User: The target is a bacterial glycosyltransferase 2-like domain-containing protein, possibly just one domain of it, and the binder is a 93-residue minibinder.

Target sequence: MATFNGLLSIIIPVYNEEDTVINVIRMIQEVPIRKEIIVVDDFSTDLTRERLKKFDSEIMIVLHDRNKGKGAAIRTGMQYASGDALIIQDADLEYNPSDILLLLENLDAETPVVYGSRFLGHMENMSGLHRYGNLMLTGLTNMLFGLKITDMETCYKLMAKEVYSQLDIQSDRFNMEPEITAKIARMGYNIVEIGITYRGRDFAEGKKISWKDGFSAVYALLKFRFGKIGKKVKVVEKGIGDHL

Starting binder: MRRRRLSWRDLTPFLFFFLGLVVLALVLIGGDDDDEDEFVRLAKRYFRRKFGLNEDELDELEEAIRRFFRRIRRNGADDYARDVEEEYRRARQ

The two are predicted to dock like this:
């Protein structure tokens, strides 16, 4: 039975989430673990920044001077992360912060990467098209990298410091999710999955997923499998000296 | 005649469209003949494991993939790539 006893860095990328940002932060504050909370506001235009002021003395808040994208916000937050492990928490409450404890129970020296899978747990309000797209992208990921995961697009990617410190995320937007998984696989780490609770938001709430996001994910997967960047990343196999 | 297991002929047109899109993206990143061969190997292994394709079905899958590579390289991948890249940039702004 593994028990995490270090500091967890929780990065919260935020853009126009005035209705949920306070609740997300409070729920994270109530999770009974040693943690640092790093909020990166990606140039919100609603009341989000005003509401963040309530936490000025309690958490780290970083403000972008223009909208740069979710991947850029996560990259900014990672520059301040000092935890023994790191996880990303979206500010829209689709992912339940209490599930972080479940992921942490499975983090140890032999399993330094744990994903929360929406498909292994309880899922609400994900459209059939959204589900099919996620399954196709995850299938492609498994095909390209020899993985057996069920949810490549999950935001709940828990990573020990040895993993997250090597990522050097270059993507600015949604293509950072395939980038993270591709790099973890190329570094030779296994990914353990834990079922989580996901409560999606329907299309009537102004969220819209386009086919262009799907193509961006495909492009990123192939770029990091076959491209020059992927080919120059050293593949480390434990116990086998590939160079020698 | 009965359809007992998923065959590649039973794959939806959407799955074929998806494979074509994946090949397009691989050509766009500059994939060469070695990358094509590796992609075919990965695809045949995955489809064998996931969908139980037999050797004849895997050969059909391989030829479909290689036909996508030939078509895109012959018919102006630059034009196709430019159109897709423009849509990608507009969608991501």

What is the site like?

Expert: It is helical and largely hydrophobic, including target M136, L137, L140, M143 and L144, and F215, V218, Y219, L222 and F226. Target K223 and R225 add positive charge. The binder meets it with its first two helices. All the complexes are modeled, so the structures and binding outcomes here are predictions, not measurements.

User: What happens with L28E? Binder L28, in helix 1, only grazes target F215 and Y219.

Expert: It ranks far lower than the start. E28 packs against both rings, but the pose shifts and binder F39 loses target F226. A carboxylate is probably costly to shield from water against this aromatic surface.

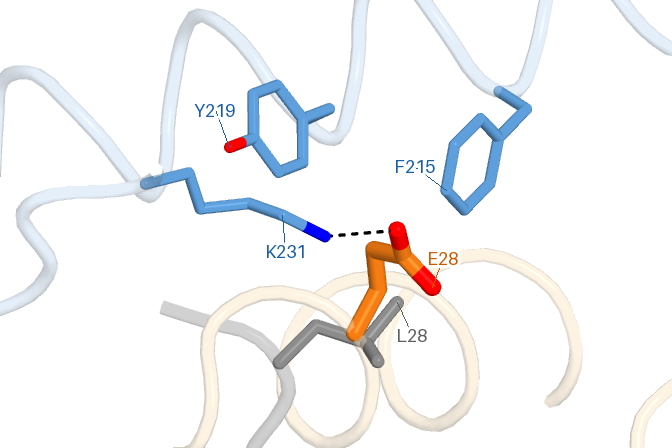
Binder change L28E near target F215, Y219 and K231, with the old side chain gray, the new one orange and target residues blue. Throughout, dashed lines are the polar contacts of just the one model drawn; a bond that most other predictions lack is treated as absent in the text.

User: Next is V22T/G31A/D35I. V22 in helix 1 rests on target L140, V218 and L222, and loop residue G31 has no stable contact. D35 in helix 2 touches target F226 and forms a salt bridge with K231.

Expert: Predicted binding improves, making this the current lead. T22 keeps valine's partners, A31 stays off the target, and I35 retains F226 without the salt bridge. As the pose shifts, binder L26 gains target L222 and L28 settles on F215, while L15 loosens from M136. Isoleucine may suit the F226 ring better than aspartate, though no single change can be credited.

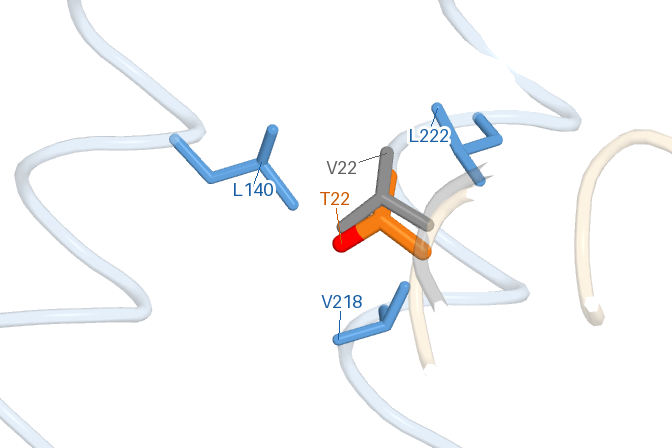
Binder change V22T with target L140, V218 and L222.

User: How about G30L/A31H? Neither loop residue has a lasting target contact.

Expert: The variant ranks far below the current lead and has no reliable pose, so contacts cannot explain it. The turn between the helices may need glycine's flexibility or have little room for larger residues.

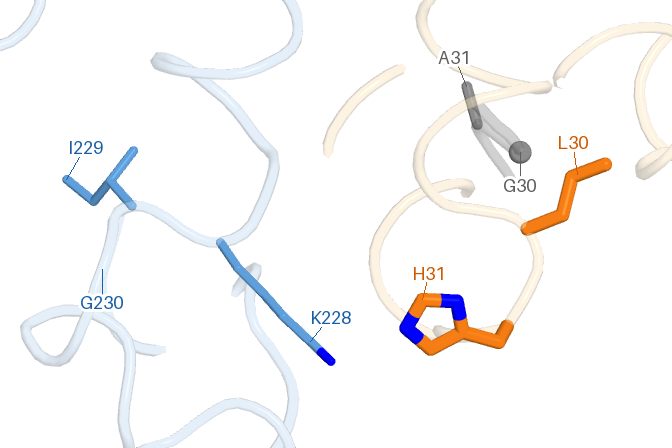
Binder changes G30L/A31H near target K228, I229 and G230.

User: And L15Q/A31E/D34E? L15 in helix 1 brushes target M136, while A31 and helix 2's D34 hold no steady contact.

Expert: Predicted binding is greatly reduced. Q15 packs against target Y132 and hydrogen-bonds to it, and neither glutamate engages. The pose moves, bringing binder E85 to target W211 and binder Y88 to L129, but T22 loses V218. The new contacts may not repay the disturbed central packing.

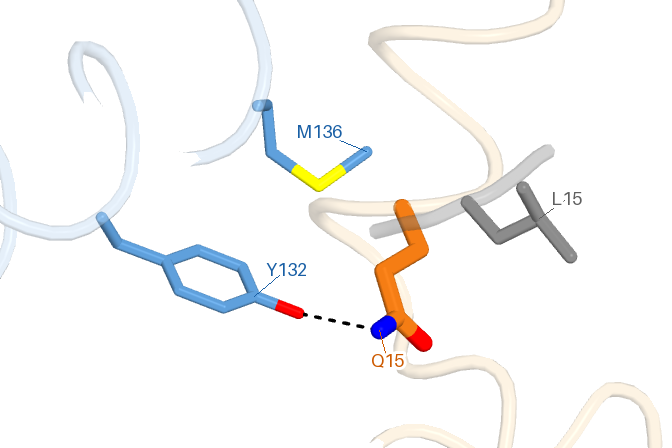
Binder change L15Q with target Y132 and M136.

User: The next step is L21V/Y80L. L21 in helix 1 lies against target F215, and Y80 in helix 4 has no regular target contact.

Expert: This ranks higher and becomes the current lead. V21 still meets F215, and L80 stays off the interface. The contacts do not explain the gain, which could come from a better fit of the smaller valine or from the binder's own packing.

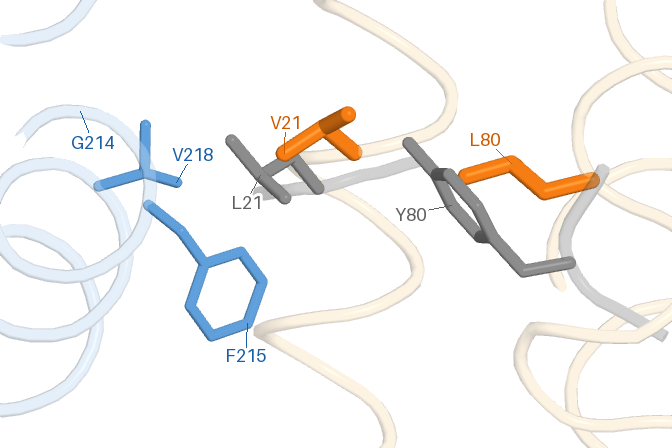
Binder changes L21V/Y80L, with target G214, F215 and V218 drawn.

User: What does T22G/A25G/E38M do? T22 touches target L140, V218 and L222, and A25, a helical turn further on, touches F215 and Y219. E38 in helix 2 pairs with target R225 and lies against F226.

Expert: It is predicted to destabilize the complex severely, and no trustworthy pose emerges. The glycines remove packing surface and probably weaken helix 1, while methionine cannot make the salt bridge. Their separate costs are unknown.

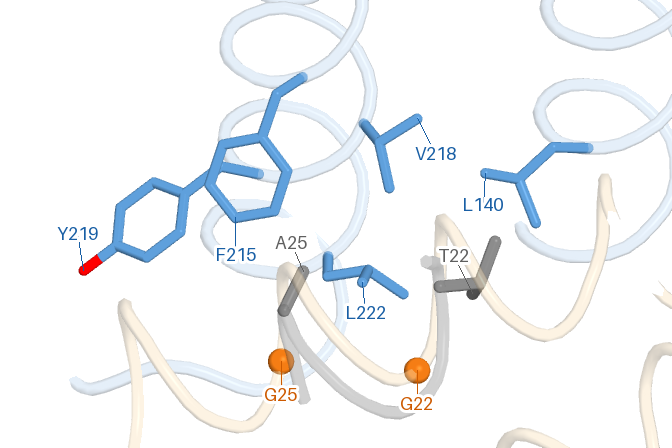
Binder changes T22G/A25G laid onto the earlier design's pose, with target L140, F215, V218, Y219 and L222.

User: Take L26Y/L28F, both in helix 1. L26 contacts target L222 and F226, and L28 contacts F215.

Expert: The ranking falls sharply, and the binder's placement is uncertain. One or both rings may be too bulky to let the helix sit against the target's own aromatic residues.

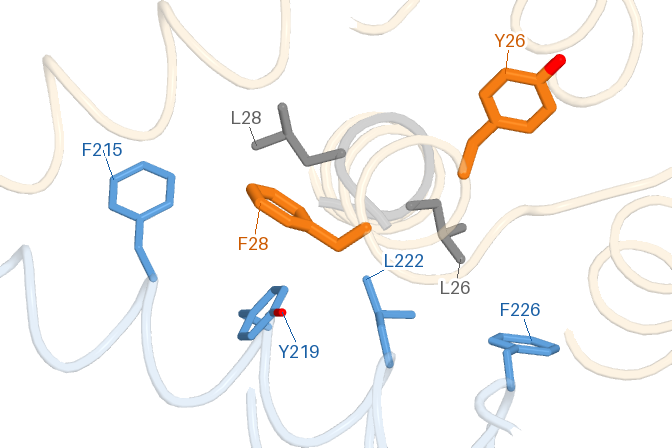
Binder changes L26Y/L28F with target F215, Y219, L222 and F226.

User: What about T12D/V21I/L26V? Loop residue T12 hydrogen-bonds to target Y132, V21 meets F215, and L26 spans L222 and F226.

Expert: Predicted binding drops a long way. D12 keeps the hydrogen bond and I21 keeps F215, but V26 reaches only L222. Binder I29 picks up target F226, and binder F39 picks up L222. The shorter side chain at 26 may be a poorer fit, although either other change could contribute.

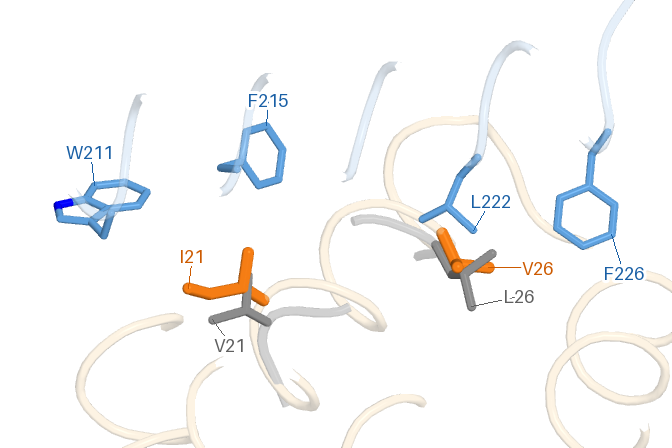
Binder changes V21I/L26V with target W211, F215, L222 and F226.

User: Then comes F18M/N54D. F18 in helix 1 packs against target M136, L137, L140 and V218, while loop residue N54 has no persistent contact.

Expert: It ranks lower. M18 retains only M136, and D54 stays off the target. Binder A25, L28 and I29 also lose target Y219, F215 and L222, respectively. Losing the ring may loosen helix 1, but this pair leaves D54's role open.

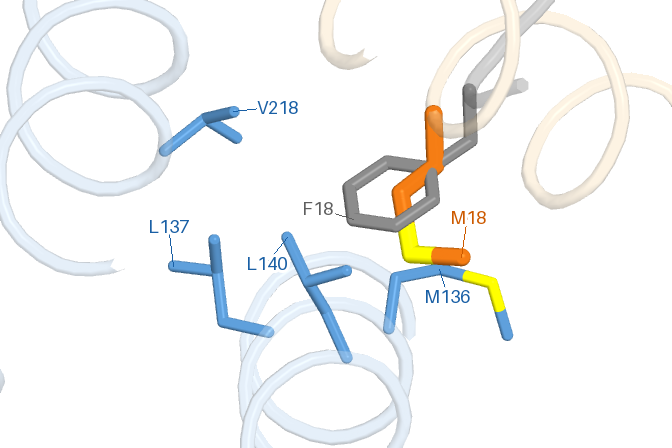
Binder change F18M, from F18M/N54D, with target M136, L137, L140 and V218.

User: And F18M alone, replacing that same ring against target M136, L137, L140 and V218?

Expert: Predicted binding is reduced here too, so the methionine is enough to cause a loss. Again it touches only M136. Though hydrophobic, its slim, flexible chain apparently cannot bridge the surface that phenylalanine covers.

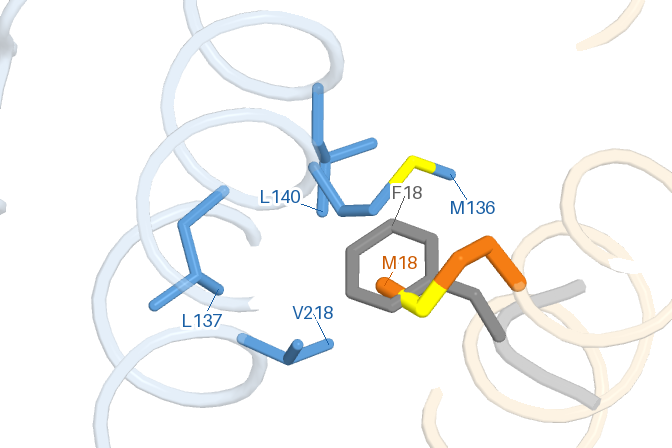
Binder change F18M alone, with target M136, L137, L140 and V218.

User: How does L15F fare? In the current lead, L15 just skims target Y132 and M136.

Expert: It is predicted to stabilize the complex and is carried forward as the current lead. The gain belongs to this change, yet F15 makes only glancing contact with M136, so the contacts do not account for it. The ring might help position the start of helix 1.

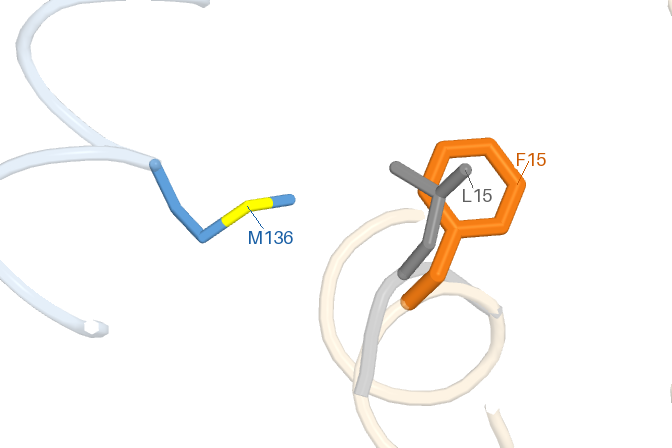
Binder change L15F with target M136.

User: Consider F17W/E38Q. F17 in helix 1 has no consistent target contact, and E38 has its salt bridge to target R225 and its contact with F226.

Expert: Predicted binding is essentially unchanged, so the current lead stays. W17 does not engage, and Q38 keeps F226 but gives up the salt bridge. That charge pair seems dispensable, perhaps because water competes for it, unless tryptophan is masking a loss.

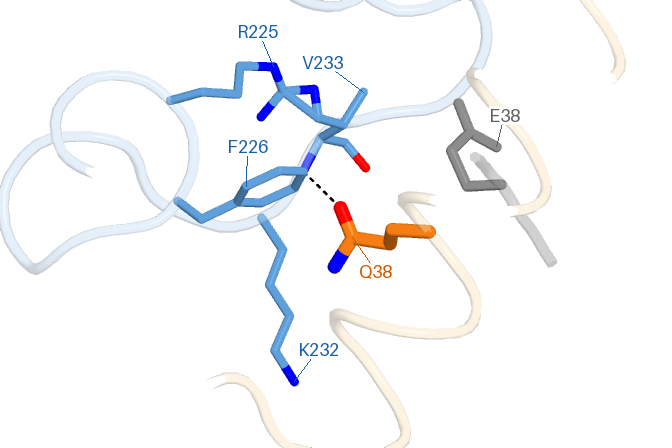
Binder change E38Q with target R225, F226, K232 and V233.

User: What follows from F18H/L24M/I29M, all in helix 1? F18 covers target M136, L137, L140 and V218, L24 touches F215, and I29 touches Y219 and L222.

Expert: This step ranks much lower. H18 holds only M136, whereas M24 keeps F215 and M29 adds K223 to its existing partners. The smaller, more polar ring at 18 is the likeliest cause, given the similar contact loss with F18M, but it is not isolated.

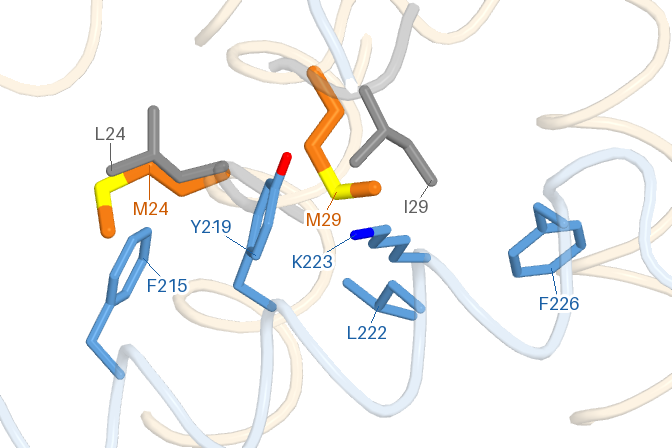
Binder changes I29M/L24M with target F215, Y219, L222, K223 and F226.

User: And F18Y/V21I? F18 sits on that same hydrophobic patch, and V21 on target F215.

Expert: The complex is predicted to be far less stable. Y18 keeps target M136 and L137 and reaches Y132, but leaves L140 and V218. I21 touches V218 as well as F215. The hydroxyl may push the ring out of its nonpolar seat. V21I was also part of an earlier large loss, so it may share responsibility.

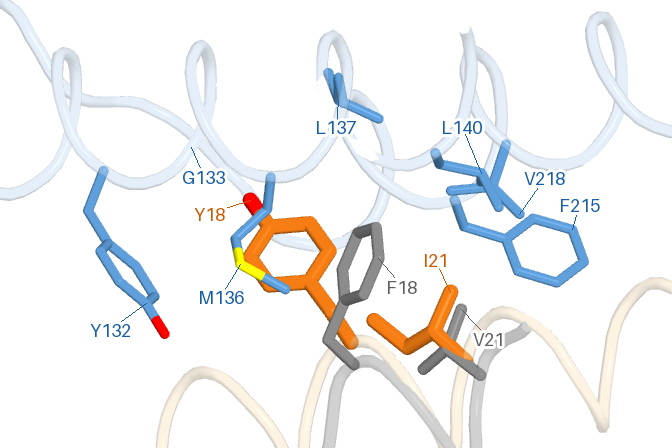
Binder changes F18Y/V21I with target Y132, G133, M136, L137, L140, F215 and V218.

User: What about A43K/R45Q in helix 2? A43 lies against target M143, and R45 makes no steady contact.

Expert: Predicted binding is much reduced, with no dependable pose to inspect. A long, charged lysine plausibly cannot fit where alanine's methyl meets M143, though an effect of Q45 cannot be excluded.

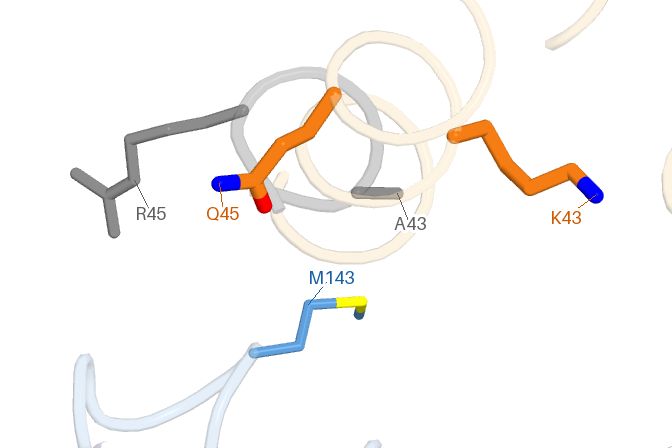
Binder changes A43K/R45Q laid onto the earlier design's pose, with target M143.

User: How does F18Y/I35V do? F18 contacts target M136, L137, L140 and V218, and I35 contacts F226.

Expert: It ranks well below the current lead, a large loss. V35 keeps F226, but Y18 holds only M136 and V218, and binder F14 loses target M136. Both tyrosine variants lose L140, which suggests the hydroxyl suits this patch poorly, although F18Y never appears alone.

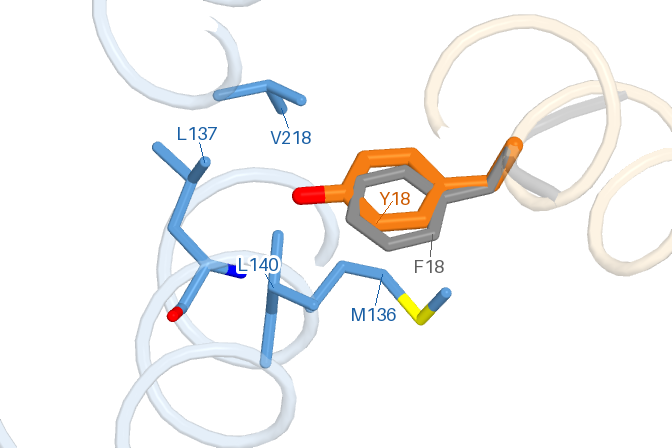
Binder change F18Y, with the old binder laid onto the new pose and target M136, L137, L140 and V218 drawn.

User: Which design is best overall?

Expert: The lead reached with L15F, which carries L15F/L21V/V22T/G31A/D35I/Y80L relative to the start. It ranks far higher than the start, and its interface is predicted with confidence.

Final binder: MRRRRLSWRDLTPFFFFFLGVTVLALVLIGADDDIEDEFVRLAKRYFRRKFGLNEDELDELEEAIRRFFRRIRRNGADDLARDVEEEYRRARQ

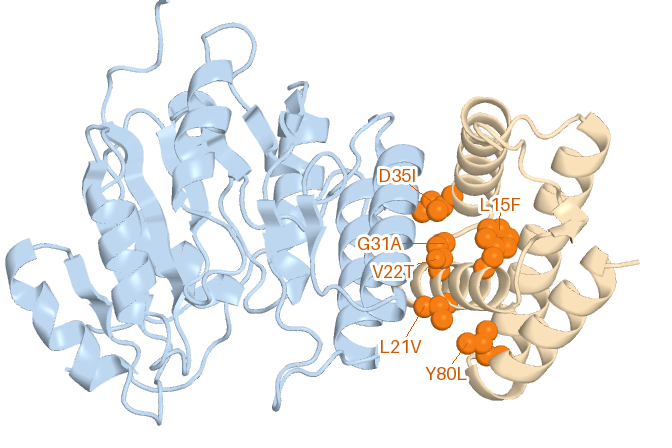
The whole final complex, with the target pale blue, the binder pale orange and side chains that differ from the start as orange spheres.

User: So what does this target want from a binder?

Expert: The predictions favor closely fitted, mostly nonpolar side chains on two helices. In helix 1, the clearest preference is phenylalanine at 18, spanning target M136, L137, L140 and V218. Binder F14 covers target Y132 and M136, and phenylalanine outranks leucine at 15. Compact V21, T22 and A25 fit along target L140, F215, V218, Y219 and L222, while aliphatic L24, L26 and I29 cover F215, Y219, L222 and F226.

In helix 2, binder I35 and F39 give target F226 hydrophobic partners. F39, L42, A43 and Y46 together cover target M143 and L144, with Y46 also reaching G139 and N142. Binder F14, F39, L42 and Y46 are never varied, so their roles rest on contacts alone. The salt bridges to target K231 and R225 appear optional.

The predictions argue against glutamate at binder 28 and methionine at 18. With less certainty, since the changes come in groups, they also disfavor polar rings at 18, isoleucine at 21, glycines within helix 1, aromatics at 26 and 28, valine at 26, bulky residues at 30 and 31, and lysine at 43.